Ranking minibinder variants against phosphoribosylglycinamide formyltransferase

The target is phosphoribosylglycinamide formyltransferase from Actinomycetota.

Target sequence: MAFTAKQRASMLDTMRAIALALPEATEELTWGEHINFRVRKKIFCFPGDGDELTVKADPEERVALLGDPRVSPAPYLARGGWVRVQLTSPVDWDEVRELIHTSYRLIAPKKLAAQVE

Starting binder sequence: GPPSPLELPKNSADVIRVARLLLAEAAVILAEPRLSPEKQEFADQIGGDISRFARVTLDPAAKAELRDLFLRFMAAKVYHQ

Predicted structure:
């Protein structure tokens, strides 16, 4: 059920690889501890400690996503359309990639978003 | 030169007390439709101060409170981006 610290670190590295492959994406440490991924200074993803993911959801998919028991409205960010996804074993990395890419496309300038599937 | 560092709180109860005071200051920022440059600088200073507190050994309740404060602060930044 729970991931070990080593597993969470590996999962975080996988999320990092996905997010930082996106055009102009950067990684920031906020308050010295909290990783967040940004494009043109705007945050598109909070990867937590590797076993969760907070992203902006496509408005047309958000209701269906929230039907999954692993998905909940993001604390304090729900009215902006953000969801929190608990990762469970085995992790569906194609699903995680799609969630990260969708959030990026919603946040990034149109020209950059157009480069991302 | 750079400002002097804040003294770190000595225990979890002190961290919680300081974090709640900082959150009370941030509540005004969170209520604004847009952050002025001065309030953005203040919000960033709060974040820096709290990160220095991370060096204190914290009990689980204090860690949860600090994480909640972080989420509220980051939500304000997201809504103003």
């Amino acid at each position: 059920m729970a991931f070990t610290a080593k597993q969470r670190a590996s999962m975080l590295d996988t999320m990092r690889a996905i997010a930082l492959a996106l055009p102009e994406a950067t990684e920031e440490l906020t308050w010295g501890e909290h990783i967040n991924f940004r494009v043109r200074k705007k945050i598109f993803c909070f990867p937590g400690d590797g076993d969760e993911l907070t992203v902006k959801a496509d408005p047309e998919e958000r209701v269906a996503l929230l039907g999954d028991p692993r998905v909940s409205p993001a604390p304090y960010l729900a009215r902006g359309g953000w969801v929190r996804v608990q990762l469970t074993s085995p992790v569906d990395w194609d699903e995680v990639r799609e969630l990260i890419h969708t959030s990026y496309r919603l946040i990034a300038p149109k020209k950059l978003a157009a480069q991302v599937e | 030169g750079p400002p002097s560092p804040l003294e770190l709180p000595k225990n979890s109860a002190d961290v919680i007390r300081v974090a709640r005071l900082l959150l009370a200051e941030a509540a005004v920022i969170l209520a604004e439709p847009r952050l002025s440059p001065e309030k953005q600088e203040f919000a960033d200073q709060i974040g820096g101060d709290i990160s220095r507190f991370a060096r204190v050994t914290l009990d689980p309740a204090a860690k949860a409170e600090l994480r909640d404060l972080f989420l509220r602060f980051m939500a304000a930044k997201v809504y103003h981006q």

Every structure and every effect on binding described here is computed, not measured.

Q: Binder Gly47, in helix 2, only grazes target Trp31, while binder Met74, in helix 3, rests against target Thr30, Ile43 and Phe46. What happens to binding in a candidate with Gly47Ile and Met74Tyr?

A: It is predicted to go down, so the starting design remains the parent sequence. The candidate cannot be placed reliably on the target. Both substitutions add bulk and may crowd the interface, but their effects cannot be separated.

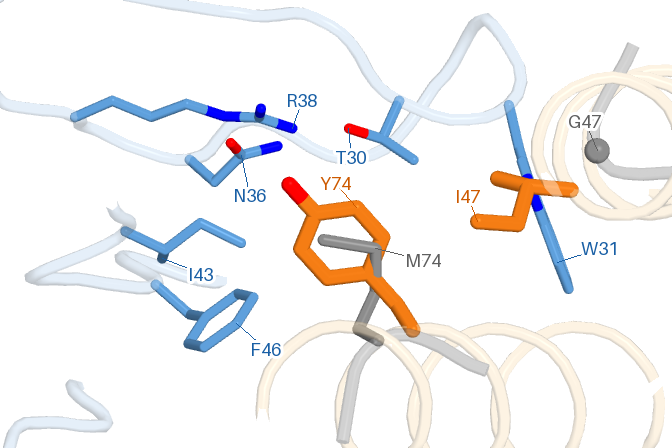
Gly47Ile and Met74Tyr overlaid on the parent's pose, with old side chains gray, new ones orange, and target Thr30, Trp31, Asn36, Arg38, Ile43 and Phe46 blue. The close-ups each come from a single predicted structure, whose polar contacts are dashed; the discussion ignores those that don't recur across predictions.

Q: Gln81, in the binder's terminal loop, touches target Lys42 and hydrogen-bonds to the backbone of target Ile43. Suppose someone swaps in Gln81Trp. Is that an upgrade for binding?

A: No, it is a predicted downgrade, and no dependable binding position emerges. Tryptophan lacks glutamine's slim, flexible amide, so it probably cannot make the same backbone hydrogen bond.

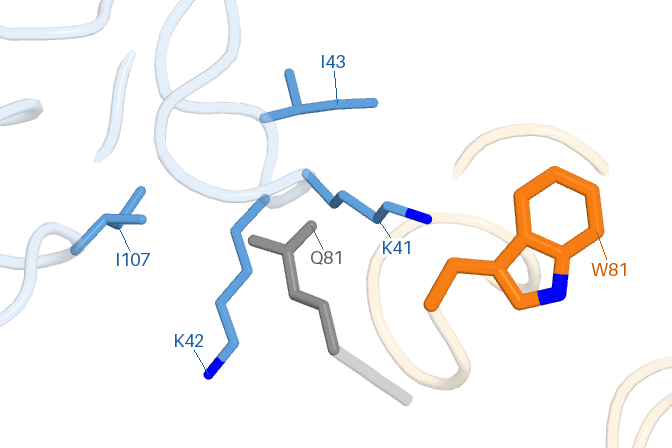
Gln81Trp beside target Lys41, Lys42, Ile43 and Ile107.

Q: Met74Arg puts a positive charge where the binder meets target Thr30, Ile43 and Phe46. Would you call the result a stronger or weaker binder?

A: Neither; predicted binding is comparable, and the parent sequence stays. However, the binder sits differently, and its Arg74 finds no stable partner. The tie therefore does not show that arginine fits the methionine's site.

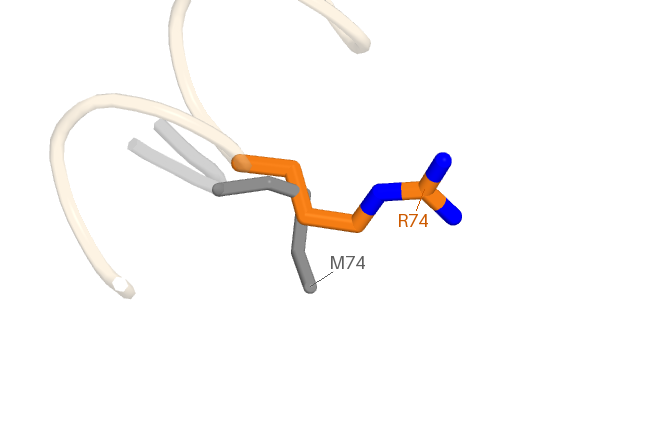
Met74Arg, with the parent binder overlaid on the candidate's pose.

Q: Binder Val78, in helix 3, nestles among target Ile43, Phe46, Leu77 and Trp82. What happens to binding with Val78Ile?

A: It is expected to stay put, and the substitution is not kept. Ile78 touches only Leu77 and Trp82 of that target patch. Binder Tyr79 also loses its contact with target Leu77 and its hydrogen bonds to the backbone of target Tyr76 and Gly80. Isoleucine seems to preserve the hydrophobic character without improving the fit.

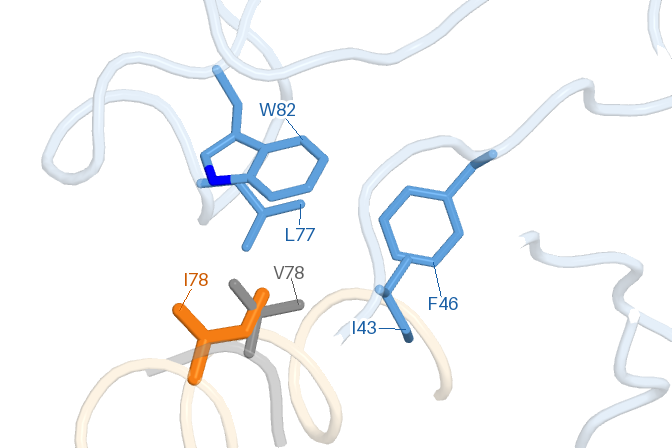
Val78Ile among target Ile43, Phe46, Leu77 and Trp82.

Q: Binder Phe70, in helix 3, lies against target Thr30, Trp31 and His34, a turn from where binder Met74 meets target Thr30, Ile43 and Phe46. Would Phe70Leu together with Met74Arg be an upgrade?

A: No, the prediction is more of a wash, and neither is kept. As with Met74Arg alone, the binder adopts another pose. Neither new side chain holds a lasting contact, so this says little about leucine in the original site.

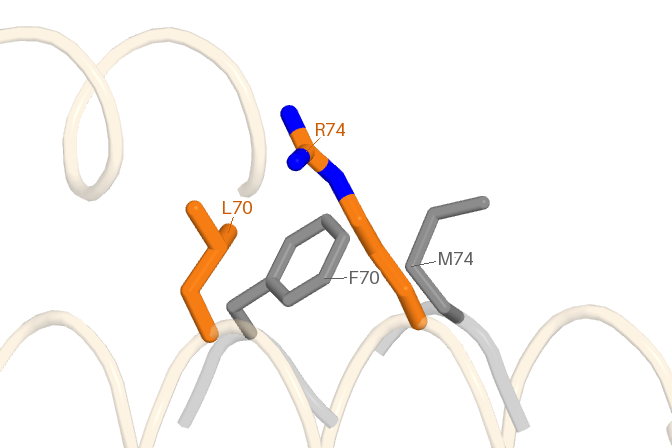
Phe70Leu and Met74Arg, with the parent binder overlaid on the candidate's pose.

Q: Val78Ser puts a small polar side chain where the binder meets target Ile43, Phe46, Leu77 and Trp82. Is the result a stronger or weaker binder?

A: Weaker, by prediction, with no reliable placement on the target. Since isoleucine is tolerated and serine is not, this patch probably needs a nonpolar side chain large enough to cover it.

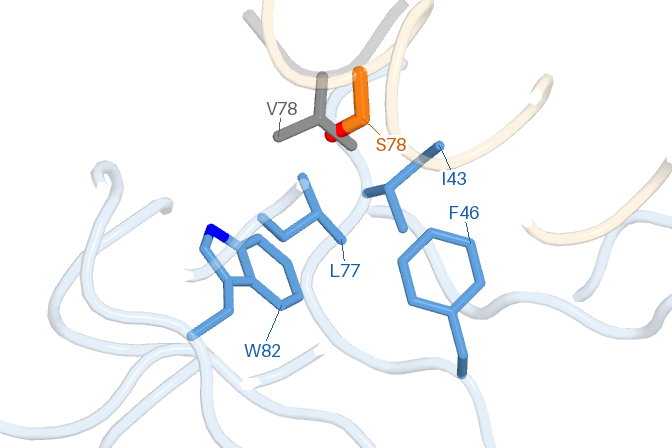
Val78Ser overlaid on the parent's pose, with target Ile43, Phe46, Leu77 and Trp82.

Q: Binder Ser51, in helix 2, brushes target Trp31 and Gly32, and binder Phe70 contacts target Thr30, Trp31 and His34. What happens to binding with Ser51Arg and Phe70Trp?

A: Predicted binding holds level, leaving the parent sequence unchanged. Binder Arg51 and Arg55 form salt bridges with target Asp49 and Glu33, respectively, while binder Trp70 touches only target His34. The bridge from binder Arg67 to target Glu52 disappears, as do binder Tyr79's contacts with target Tyr76 and Leu77. The gains and losses plausibly cancel.

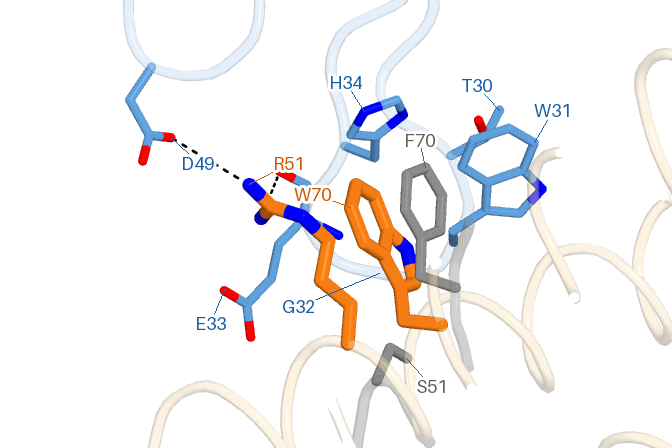
Ser51Arg and Phe70Trp near target Thr30, Trp31, Gly32, Glu33, His34 and Asp49.

Q: Suppose Met74Gly removes the binder side chain that covers target Thr30, Ile43 and Phe46. Is that an upgrade?

A: No, it is a computed downgrade, without a convincing pose. Glycine offers no side chain for packing and tends to destabilize helices, and either effect could contribute.

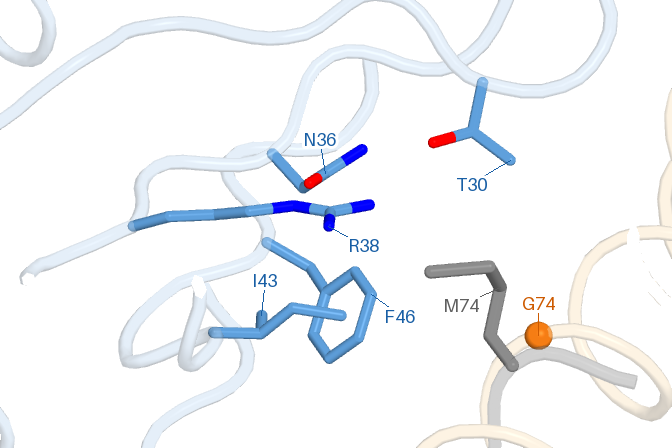
Met74Gly overlaid on the parent's pose, with target Thr30, Asn36, Arg38, Ile43 and Phe46.

Q: Met74His replaces the same binder methionine, next to target Thr30, Ile43 and Phe46, with a polar ring. Would you call this candidate stronger or weaker?

A: Neither; modelled binding is much as before, and methionine stays. The binder changes pose, and its His74 has no consistent target contact. A similar ranking again conceals a different arrangement.

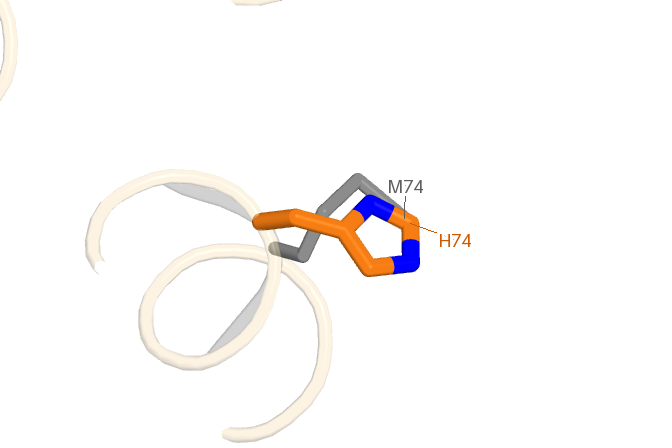
Met74His, with the parent binder overlaid on the candidate's pose.

Q: Binder Arg72, in helix 3, leans on target Tyr76. What happens to binding with Arg72Ala?

A: It is predicted to fall, and the binder's placement becomes uncertain. Arginine's long chain and flat charged tip can lie along an aromatic ring, which alanine is probably too short to do here.

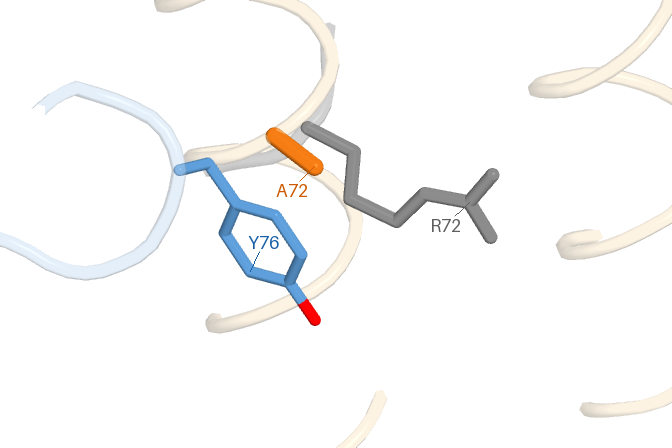
Arg72Ala beside target Tyr76.

Q: Binder Gly48, in helix 2, makes only glancing contact with target Trp31. Would swapping in Gly48Ser be an upgrade?

A: Yes, it is a predicted upgrade, and this candidate becomes the parent sequence. Ser48 settles against target Trp31. Binder Ser51 gains a hydrogen bond and binder Arg55 a salt bridge, both to target Glu33, and binder Met74 reaches target His34. Binder Arg67 loses its bridge to target Glu52. Serine may fill a small gap and steady helix 2 against this target loop.

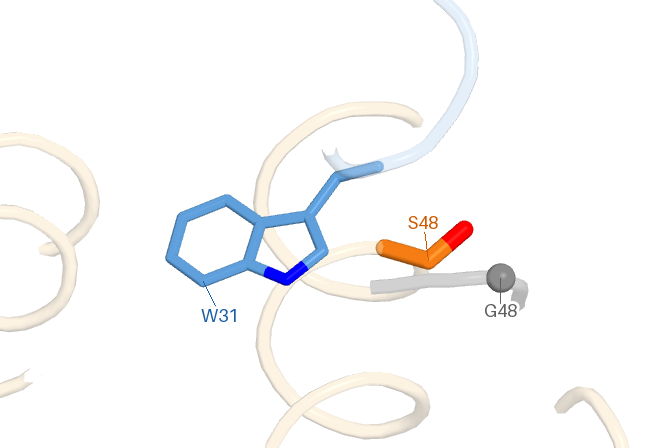
Gly48Ser beside target Trp31.

Q: With Ser48 in place, binder Met74 contacts target Trp31, His34 and Phe46. If Met74Arg is made now, is the binder stronger or weaker?

A: Weaker, in the prediction. The pose changes again and leaves Arg74 without a stable partner. The substitution that tied earlier may now cost more because the parent sequence has a better interface to lose.

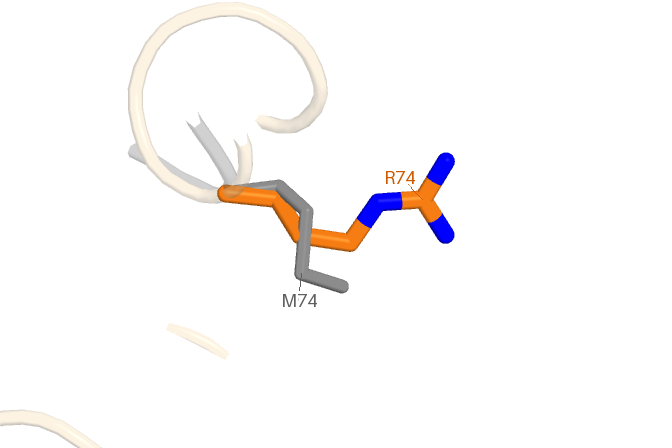
Met74Arg, with the Ser48 parent binder overlaid on the candidate's pose.

Q: Binder Phe73, in helix 3, rests on target Trp31. What happens to binding with Phe73Asp?

A: It is expected to change little, so phenylalanine stays. Asp73 still touches target Trp31 and adds a hydrogen bond to it. Binder Ile50 gains contact with that tryptophan and binder Phe70 with target Thr30, while binder Asp44 and Met74 lose their hold on the tryptophan. The contacts appear to be redistributed with no net benefit.

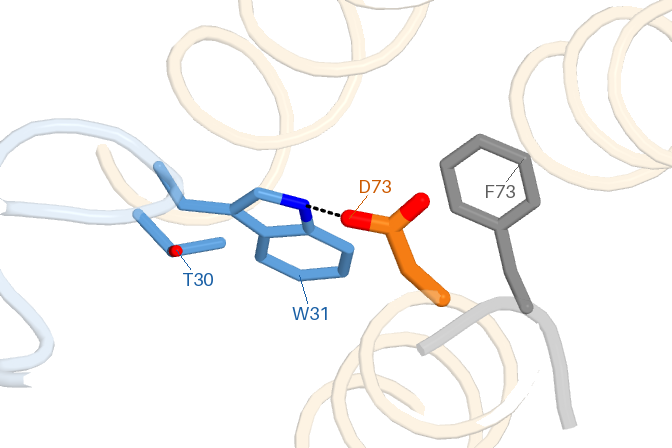
Phe73Asp near target Thr30 and Trp31.

Q: Binder Lys77, in helix 3, touches target Thr30 and Trp31 and lies near target Arg38. Suppose someone swaps in Lys77Val. Is that an upgrade?

A: Yes, a large predicted upgrade, and it joins Gly48Ser in the parent sequence. Val77 keeps the contact with target Trp31, while binder Met74 loses target His34. The likely benefit is electrostatic: valine removes a positive charge next to the target's positive Arg38 and still offers the tryptophan a nonpolar surface.

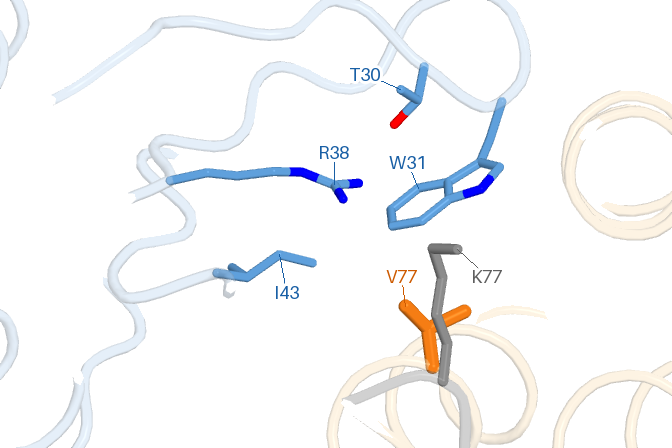
Lys77Val near target Thr30, Trp31, Arg38 and Ile43.

Q: Binder Met74 now lies against target Trp31 and Phe46, whereas binder Ala76, also in helix 3, has no regular target contact. Do Met74Arg and Ala76Leu together give a stronger or weaker binder?

A: Stronger, as computed, and both enter the parent sequence. This time Arg74 holds on to target Trp31 and Phe46, while binder Leu76 makes no lasting contact. The earlier removal of binder Lys77 may make a positive charge easier to accommodate nearby. Still, the contacts do not explain the gain, and neither substitution can be credited alone.

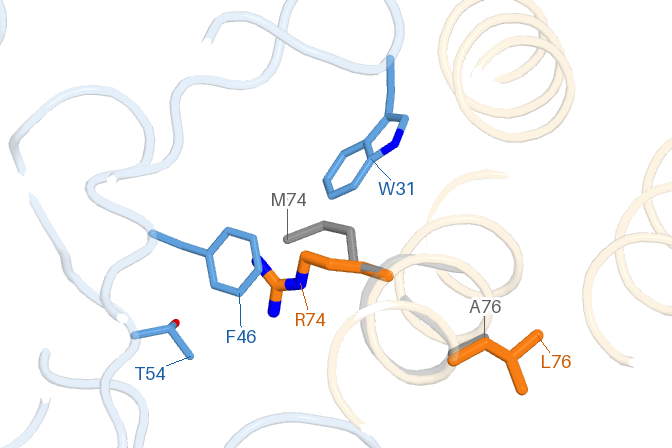
Met74Arg and Ala76Leu, with target Trp31, Phe46 and Thr54.

Q: Binder Gly47, in helix 2, still only skims target Trp31. What happens to binding with Gly47Tyr?

A: It is predicted to drop sharply, so glycine stays. Tyr47 reaches target Thr30 and His34, and binder Gln45 picks up target Trp31, but binder Phe70, Phe73 and Arg74 all lose that tryptophan. The added ring probably displaces it from helix 3. Such crowding would also fit the earlier candidate containing Gly47Ile.

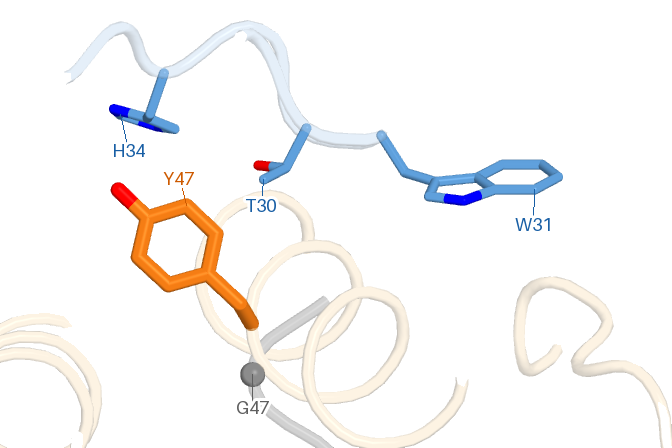
Gly47Tyr near target Thr30, Trp31 and His34.

The best design overall carries Gly48Ser, Met74Arg, Ala76Leu and Lys77Val. Its predicted binding is far better than that of the start, and its interface is modelled with confidence.

Final binder sequence: GPPSPLELPKNSADVIRVARLLLAEAAVILAEPRLSPEKQEFADQIGSDISRFARVTLDPAAKAELRDLFLRFRALVVYHQ

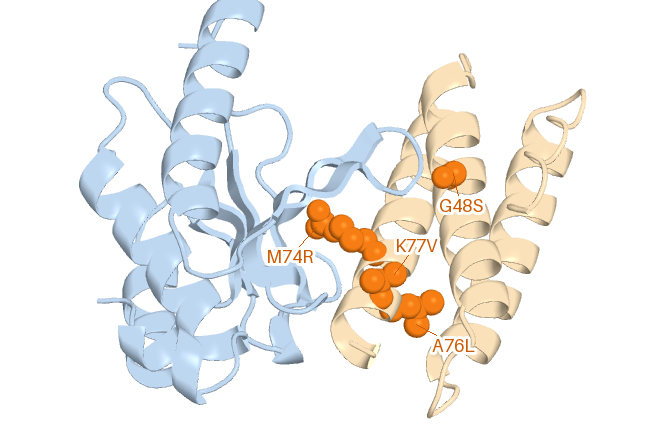
The whole final complex, with the target pale blue, the binder pale orange and the side chains that differ from the start as orange spheres.

The predictions favor a binder that surrounds target Trp31, here with Ser48, Phe70, Phe73, Arg74 and Val77. They favor leaving room at binder position 47, a small side chain at 48 and an uncharged, nonpolar one at 77, while 73 tolerates aspartate. Position 74 suits a long, flexible side chain that reaches target Phe46: methionine, or arginine in the company of binder Val77 and Leu76.

Along helix 3, the preferred design sets hydrophobic Val78 against target Phe46, Leu77 and Trp82, and gathers binder Asp68, Leu71, Ala75 and the long Arg72 side chain around target Tyr76. Polar contacts complete the interface, with binder Ser51 and Arg55 engaging target Glu33, and binder Gln81 bonding to the backbone of target Ile43. On the binder, the predictions argue against bulk at 47, lysine at 77, serine at 78, tryptophan at 81, and stripping down the side chains at 72 or 74.